The target was an IrrE N-terminal-like domain-containing protein from Thermoanaerobacteraceae.

Target sequence: MQLLVYTKDEIQKITKKLIKRTNSANPFKIAENLNVNVIECDLGSILGYYKYHKRNKYIIINQNLDEALKLIVCSHELGHAVLHARVNTPYLTKFTLFSENRIEKDANIFAMYVLQHLGKWNYYVFINILKLPETIIELDREALL

Starting minibinder sequence: MEPFRITLSFEGAVIWMIKHIIARNARPGETSEEFLKRHPEIGKVVDQIMETLKELKAKGNKSDELKVKALRLLDKFFALVDELN

Computed backbone of the complex, before any changes:
């Protein structure tokens, strides 16, 4: 049974387990380890896209994004693949990152933890791109080690 | 270690996903054409996707509006195939 509602602490524990299993915080490597199909193509103004069908998971990343943004978008879509695997989500745009939808918020919290462990802790990214409240943003001390 | 990623054209990515999902739902030996004929509502959505991709190609593959339309239709395709269970 898949949970549709997660606490921040639950998301943190999930990300740590995935990183340990994969021996990497690179979201593309984690996706590969989970048999998630990752495709890059020219999506125009769309950042990314996650879909699920009968155990097949697809993450599509806009090939035109710089590498830093690809990591952010992949981490977000991976959050859907891990936390909300059977929930098909709308395509990601700069406008949908602002969503208060709980499913999107969970994916952004997941991305925050993955990015911290990848050495990409960036307060600007967490506030302005992932739209996380300051009360949720915290340094994971294990990511420093 | 390099993570596995496939780079495709937009049209290629959409078609790849459609074919991949059809293959997962087709009967042994059933072609994509036979599958879509057996499921006319899904076939209709695929026709709409292909028309949208044709229009996009005619505009030099630069229309964000048509890319969004194709992805909305692809969402509908996924939803219809999910109902086959």
């Amino acid at each position: 049974m898949q949970l549709l509602v997660y606490t921040k602490d639950e998301i943190q524990k999930i990300t740590k387990k995935l990183i340990k299993r994969t021996n990497s915080a690179n979201p593309f490597k984690i996706a590969e380890n989970l048999n998630v199909n990752v495709i890059e193509c020219d999506l125009g103004s769309i950042l990314g896209y996650y879909k699920y069908h009968k155990r097949n998971k697809y993450i599509i990343i806009n090939q035109n994004l710089d590498e830093a943004l690809k990591l952010i978008v992949c981490s977000h879509e991976l959050g859907h693949a891990v936390l909300h695997a059977r929930v098909n989500t709308p395509y990601l745009t700069k406008f949908t990152l602002f969503s208060e939808n709980r499913i999107e918020k969970d994916a952004n919290i997941f991305a925050m933890y993955v990015l911290q462990h990848l050495g990409k802790w960036n307060y600007y990214v967490f506030i302005n791109i992932l739209k996380l409240p300051e009360t949720i943003i915290e340094l994971d001390r294990e990511a420093l080690l | 270690m390099e993570p596995f990623r496939i780079t495709l054209s937009f049209e290629g990515a959409v078609i790849w996903m459609i074919k991949h999902i059809i293959a997962r739902n087709a009967r042994p030996g059933e072609t994509s054409e036979e599958f879509l004929k057996r499921h006319p509502e899904i076939g209709k959505v695929v026709d709409q996707i292909m028309e949208t991709l044709k229009e996009l190609k005619a505009k030099g593959n630069k229309s964000d509006e048509l890319k969004v339309k194709a992805l909305r239709l692809l969402d509908k395709f996924f939803a219809l195939v999910d109902e086959l269970n």

All structures and binding effects described here were computed, and none was measured experimentally.

The first mutant was Arg5Met+Val81Ala. In the starting binder, the loop residue Arg5 lay against target Phe28, Val38 and Glu40, forming a salt bridge with the glutamate, while Val81 in helix 4 rested on target His53. Predicted binding was greatly improved, and this mutant became the current lead. Met5 kept the same neighbors without the salt bridge, Ala81 only grazed His53, and binder Thr7 gained a hydrogen bond to Glu40. Methionine may have suited the nonpolar Phe28 and Val38 better, but neither substitution was tested alone.

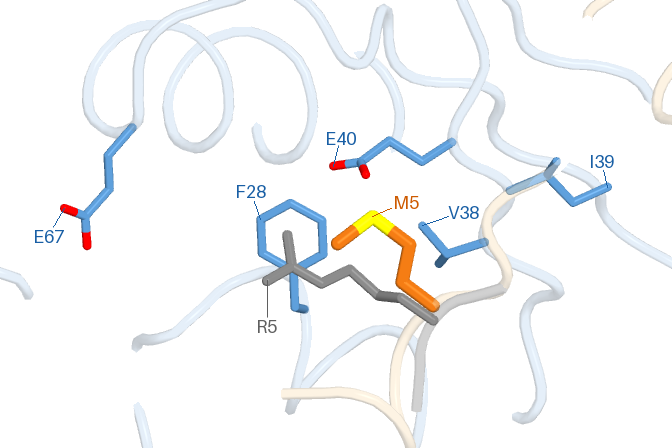
Arg5Met is shown near target Phe28, Val38, Ile39 and Glu40, with the old side chain gray, the new one orange and target residues blue. In every panel, a dashed line is a polar contact in that particular model; the text goes by what most predictions agree on, which may be fewer bonds.

Thr7His+Asp64Tyr altered that threonine, in the binder's strand, and a helix 4 aspartate that touched target Gly44 and hydrogen-bonded to the backbone and side chain of target Ser45. The pair was predicted to be deleterious. His7 still bonded to target Glu40, whereas Tyr64 lay against target Ser45 and Ile46 without hydrogen bonds. Losing the bonds to Ser45 was a plausible cause, although the histidine could also have contributed.

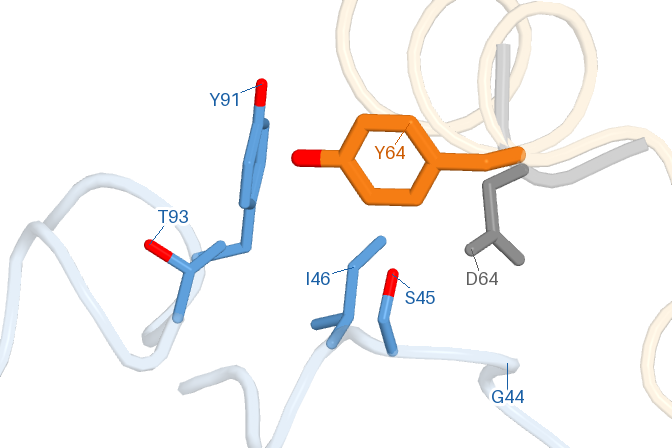
Asp64Tyr is shown with target Gly44, Ser45, Ile46 and Tyr91.

Thr7Val exchanged the hydroxyl that bonded to target Glu40 for a methyl group. Predicted binding was reduced. Val7 made only marginal contact with target Glu40 and Gln63. Because valine and threonine are similar in size and branching, the comparison suggested that the hydroxyl itself was useful.

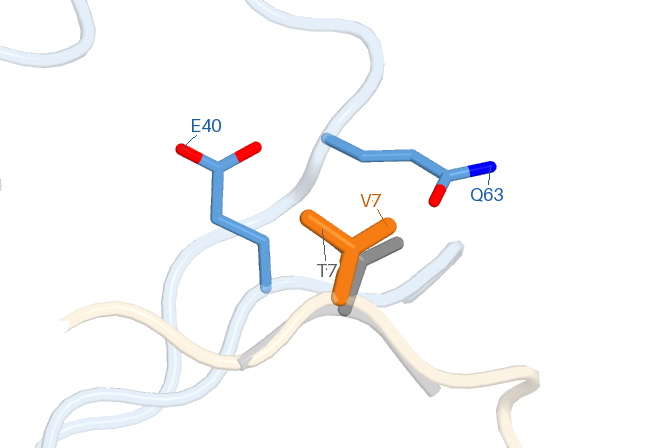
Thr7Val is shown with target Glu40 and Gln63.

Thr7Tyr replaced the same partner of target Glu40 with an aromatic residue bearing its own hydroxyl. This substitution was predicted to be strongly deleterious. Tyr7 leaned on Glu40 without bonding to it, and binder Leu8 lost contact with target Ile39. The ring probably carried the hydroxyl too far out and may have disturbed the fit of the strand.

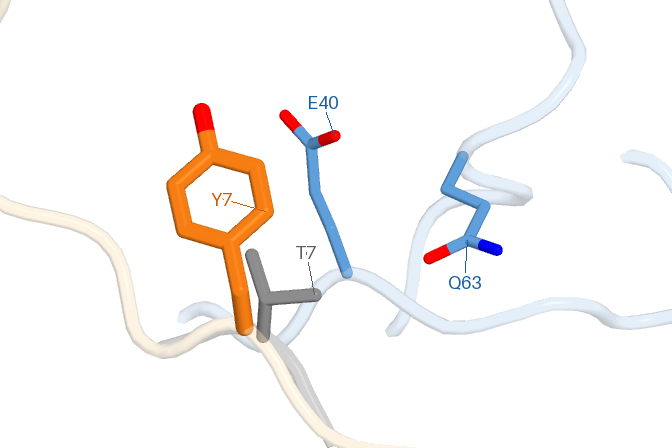
Thr7Tyr appears beside target Glu40 and Gln63.

Ala81Asn put a polar amide in helix 4 where alanine scarcely reached target His53. Relative to the current lead, predicted binding was reduced. Asn81 only brushed target His53 and Lys54, and neighboring binder Asp82 lost a hydrogen bond to target Asn88. The amide apparently found no partner to compensate for that loss.

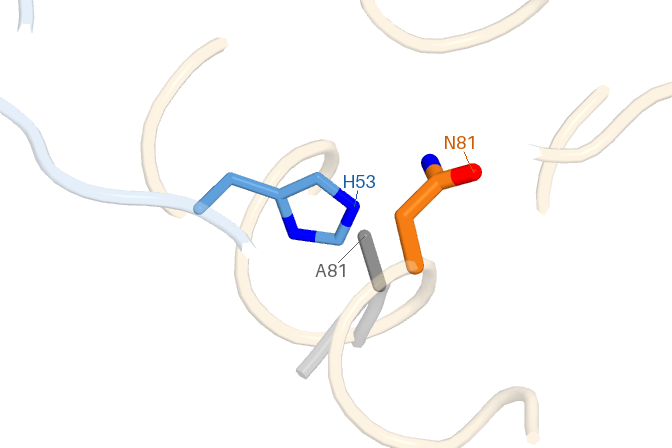
Ala81Asn is shown with target His53.

In helix 1, Phe10Leu removed an aromatic ring that rested on target Leu43. The change was predicted to be deleterious. Leu10 made only glancing contact with target Cys41, Asp42 and Leu43, and binder Lys67 lost its hydrogen bond to the Asp42 backbone. Leucine, though also hydrophobic, seemed to lack the reach and surface needed to cover this loop.

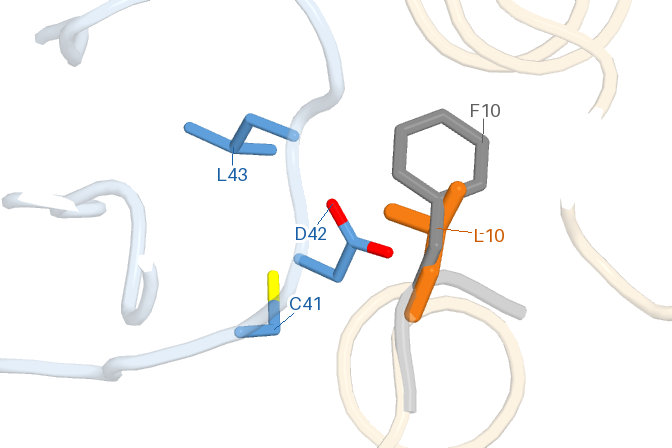
Phe10Leu is shown with target Cys41, Asp42 and Leu43.

Met17Phe+Phe78Tyr involved helices 1 and 4. Met17 contacted target Tyr49, Tyr58 and Ile60, and Phe78 sat against target Lys51, Tyr52, His53 and Tyr58. Predicted binding was sharply reduced. The complex could not be modelled reliably, leaving the new contacts unknown. Both substitutions added bulk near Tyr58, so crowding was possible, but their effects could not be separated.

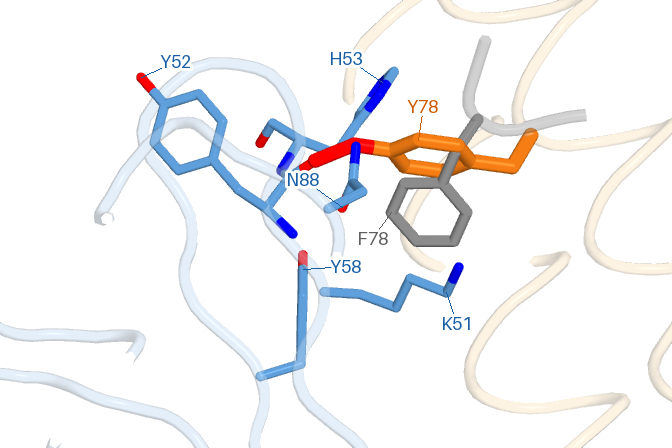
Phe78Tyr is shown among target Lys51, Tyr52, His53, Tyr58 and Asn88.

Ile21Asn replaced a hydrophobic helix 1 residue that lay against target His53. The predicted effect was strongly deleterious. Asn21 still touched His53 and even hydrogen-bonded to it, but binder Arg24, Asp64 and Val68 lost contacts elsewhere. The new bond probably did not repay the loss of nonpolar surface and the cost of removing water from an amide.

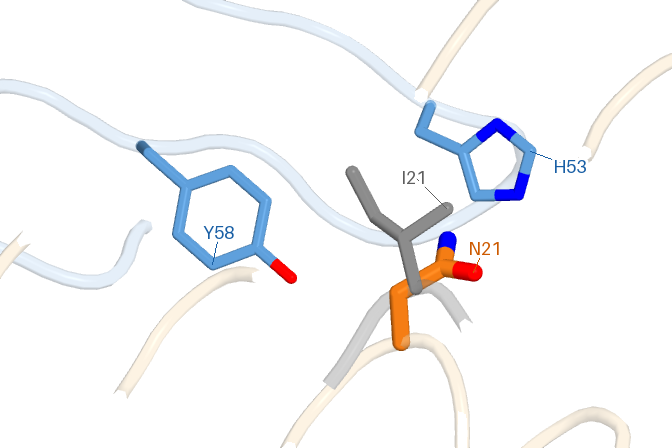
Ile21Asn is shown with target His53 and Tyr58.

Ala13Ile enlarged a helix 1 side chain whose methyl group met target Cys41. Predicted binding was greatly reduced, and no dependable arrangement of the two proteins emerged. The likeliest reading was that the helix approached the target too closely here to admit a branched side chain.

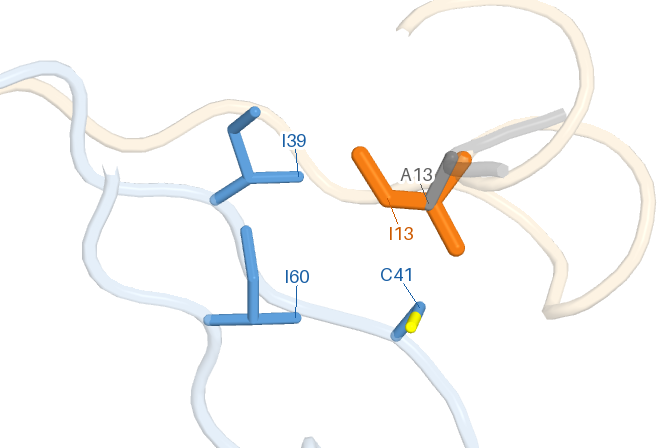
Ala13Ile appears with target Ile39, Cys41 and Ile60.

Met1Asn+Asp75Ser changed the binder's N-terminal residue, which had no persistent target contact, and a helix 4 aspartate that hydrogen-bonded to target Tyr49 and formed a salt bridge with target Lys51. Together the substitutions were predicted to be deleterious. Asn1 likewise found no stable partner, while Ser75 made only a hydrogen bond to Lys51. The contacts pointed to the lost charge pair and Tyr49 bond, although no mutant isolated Asp75Ser.

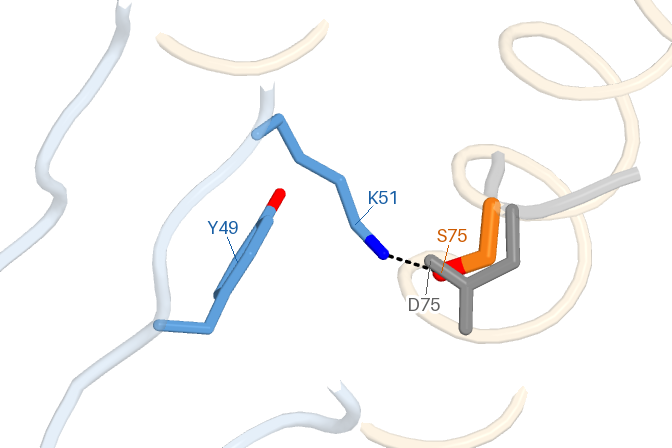
Asp75Ser is shown with target Tyr49 and Lys51.

Val68Lys introduced a long, charged side chain where helix 4 touched target Ile46 and Tyr91. It was predicted to be beneficial and was incorporated into the current lead. Lys68 retained both neighbors, presumably through its methylene groups. Elsewhere, binder Asp75 gained packing against target Lys51, and binder Arg24 moved its hydrogen bond from the backbone of target Lys54 to target Asn56. Lysine may have preserved nonpolar contact while presenting its charge to water, but the local contacts did not clearly explain the gain.

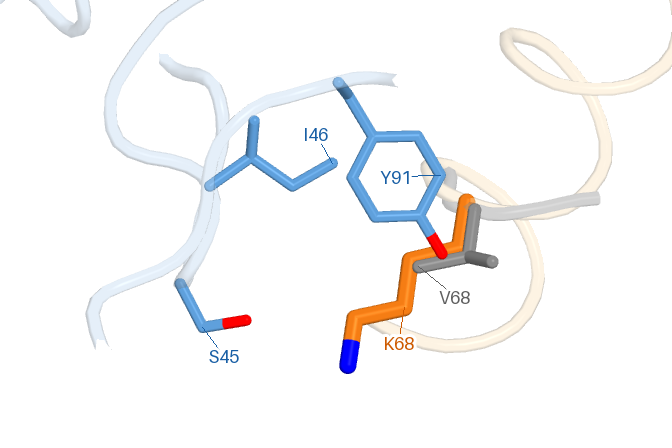
Val68Lys is shown with target Ser45, Ile46 and Tyr91.

Met1Glu placed an acidic residue at the binder's N terminus, where methionine had no lasting partner. Predicted binding was essentially unchanged, and the substitution was not retained. Glu1 reached target Lys29 and formed a salt bridge. Such a pair on a mobile chain end probably gained little over the interactions each charge could make with water.

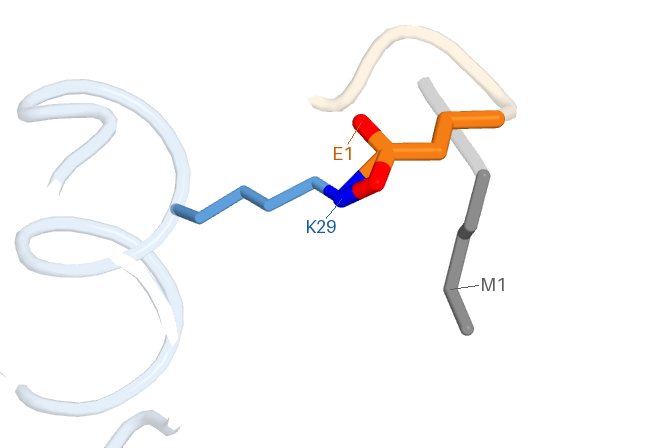
Met1Glu appears beside target Lys29.

Near the other terminus, Leu84Arg replaced a loop residue that lightly contacted target Lys54. This mutant had reduced predicted binding. Binder Arg84 lay close to target Arg86, suggesting repulsion between the positive charges, and the hydrogen bond from binder Arg24 to target Asn56 disappeared.

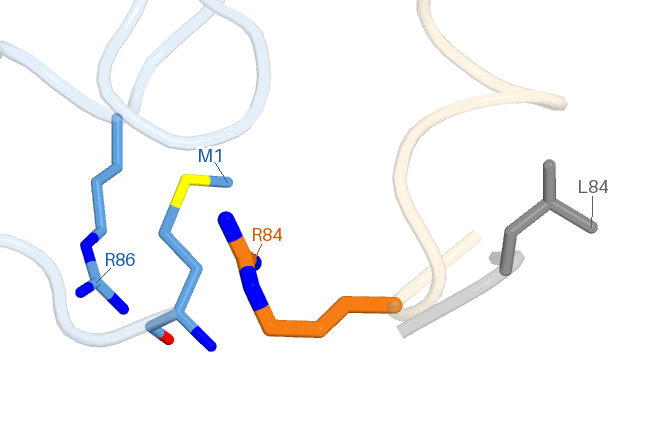
Leu84Arg is shown with target Met1 and Arg86, with the old binder superimposed on the new pose.

Asp64Asn removed the charge but preserved the shape of the residue that hydrogen-bonded to target Ser45. The substitution was predicted to be neutral, and the current lead kept its aspartate. Asn64 lay against target Gly44 and Ser45 and maintained the bond to the serine's backbone, though not to its side chain. A negative charge therefore appeared dispensable here.

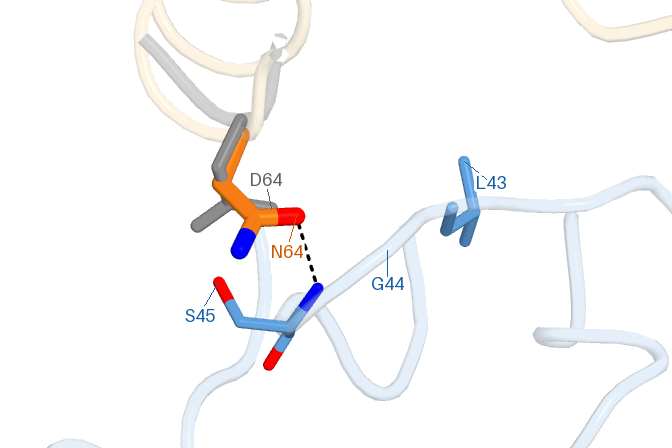
Asp64Asn is shown with target Leu43, Gly44 and Ser45.

In helix 1, Arg24Leu replaced an arginine that both touched and hydrogen-bonded to target Asn56. Predicted binding was improved, making this mutant the current lead. Leu24 rested on Asn56 without the bond, and a backbone hydrogen bond appeared between binder Leu71 and target Tyr49. The arginine's bond had come and gone among earlier mutants and may have been worth little, while the less flexible leucine could have packed at a lower entropic cost.

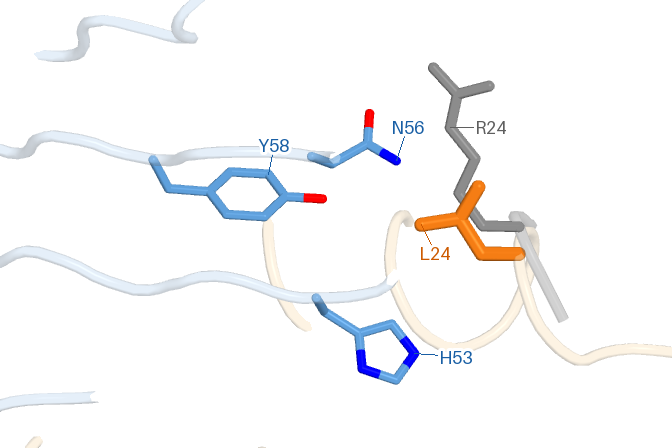
Arg24Leu is shown with target His53, Asn56 and Tyr58.

Asp64Lys lengthened the side chain bonded to target Ser45 and reversed its charge. The result was a large reduction in predicted binding. Lys64 hardly engaged target Gly44 or Ser45, and the bond between binder Leu71 and target Tyr49 was lost. Taken with the asparagine and tyrosine variants, this suggested a preference for a short polar group able to bond to the Ser45 backbone.

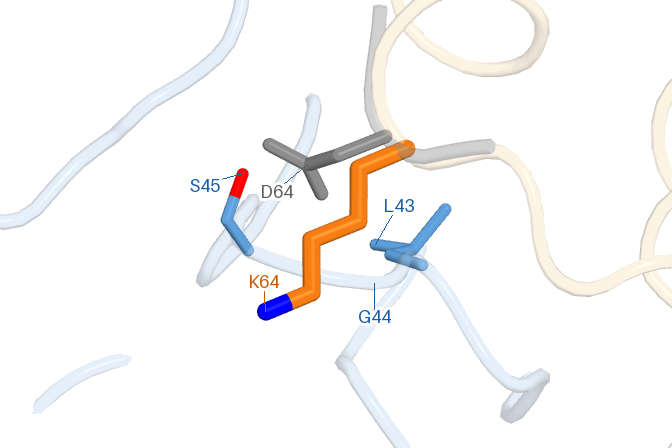
Asp64Lys appears with target Leu43, Gly44 and Ser45.

Leu71Lys placed a charge at a helix 4 position nestled among target Ile46, Tyr49 and Tyr91. It was predicted to be strongly deleterious. Lys71 still touched Ile46 and Tyr49 but lost Tyr91 and the backbone hydrogen bond, and binder Met17, Lys67 and Lys68 also lost packing contacts. Unlike position 68, this site was probably too enclosed for a charged group to stay hydrated.

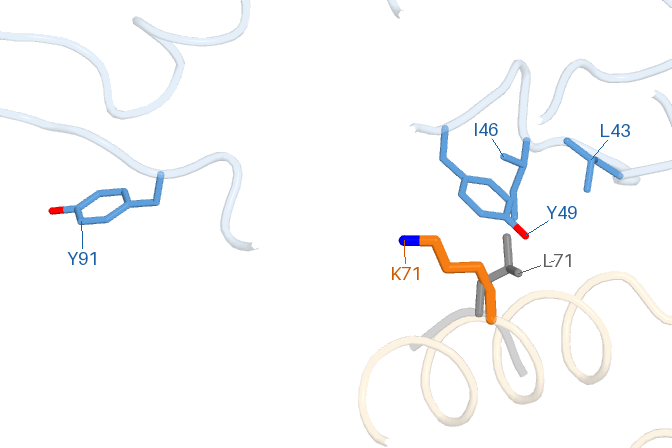
Leu71Lys is shown with target Leu43, Ile46, Tyr49 and Tyr91.

The best design of the series was therefore Arg5Met+Arg24Leu+Val68Lys+Val81Ala. Its predicted binding was greatly improved over that of the starting binder, and its interface was modelled with confidence.

Final sequence: MEPFMITLSFEGAVIWMIKHIIALNARPGETSEEFLKRHPEIGKVVDQIMETLKELKAKGNKSDELKKKALRLLDKFFALADELN

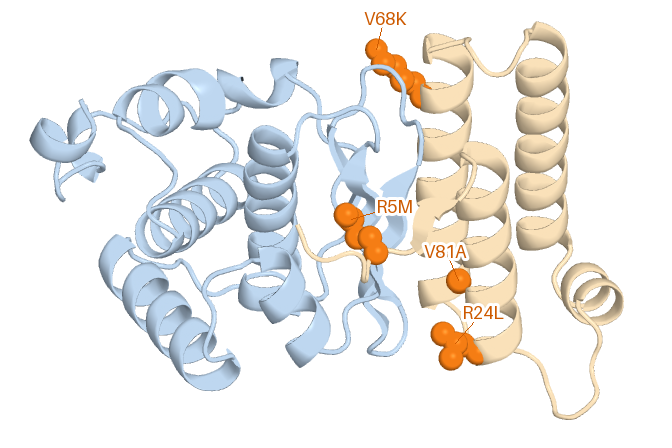
The final complex is shown with the target pale blue, the binder pale orange and the side chains that differ from the start as orange spheres.

Overall, the predictions favored a binder that paired one strand with the target and covered the adjoining surface with two helices. Binder Ile6 and Leu8 supplied backbone hydrogen bonds to the target strand spanning Val38 to Glu40, with the small hydroxyl-bearing Thr7 preferred between them. The nonpolar interface was best served by aromatic Phe10 against target Leu43, small Ala13 against target Cys41, hydrophobic Ile21 against target His53, and Leu71 among target Ile46, Tyr49 and Tyr91. Binder Trp16, Met17 and Phe78 gathered around target Tyr58.

Around these contacts, the predictions favored aspartate or asparagine at binder position 64 for target Ser45, probably aspartate at 75 for target Tyr49 and Lys51, leucine at 24 and lysine at 68. Binder Met5 and Ala81 were supported only as a pair, and a salt bridge at the N terminus brought no predicted gain. The computed results argued against added bulk at binder position 13 or at 17 and 78 together, a smaller side chain at 10, valine or tyrosine at 7, asparagine at 21 or 81, and positively charged residues at 64, 71 or 84.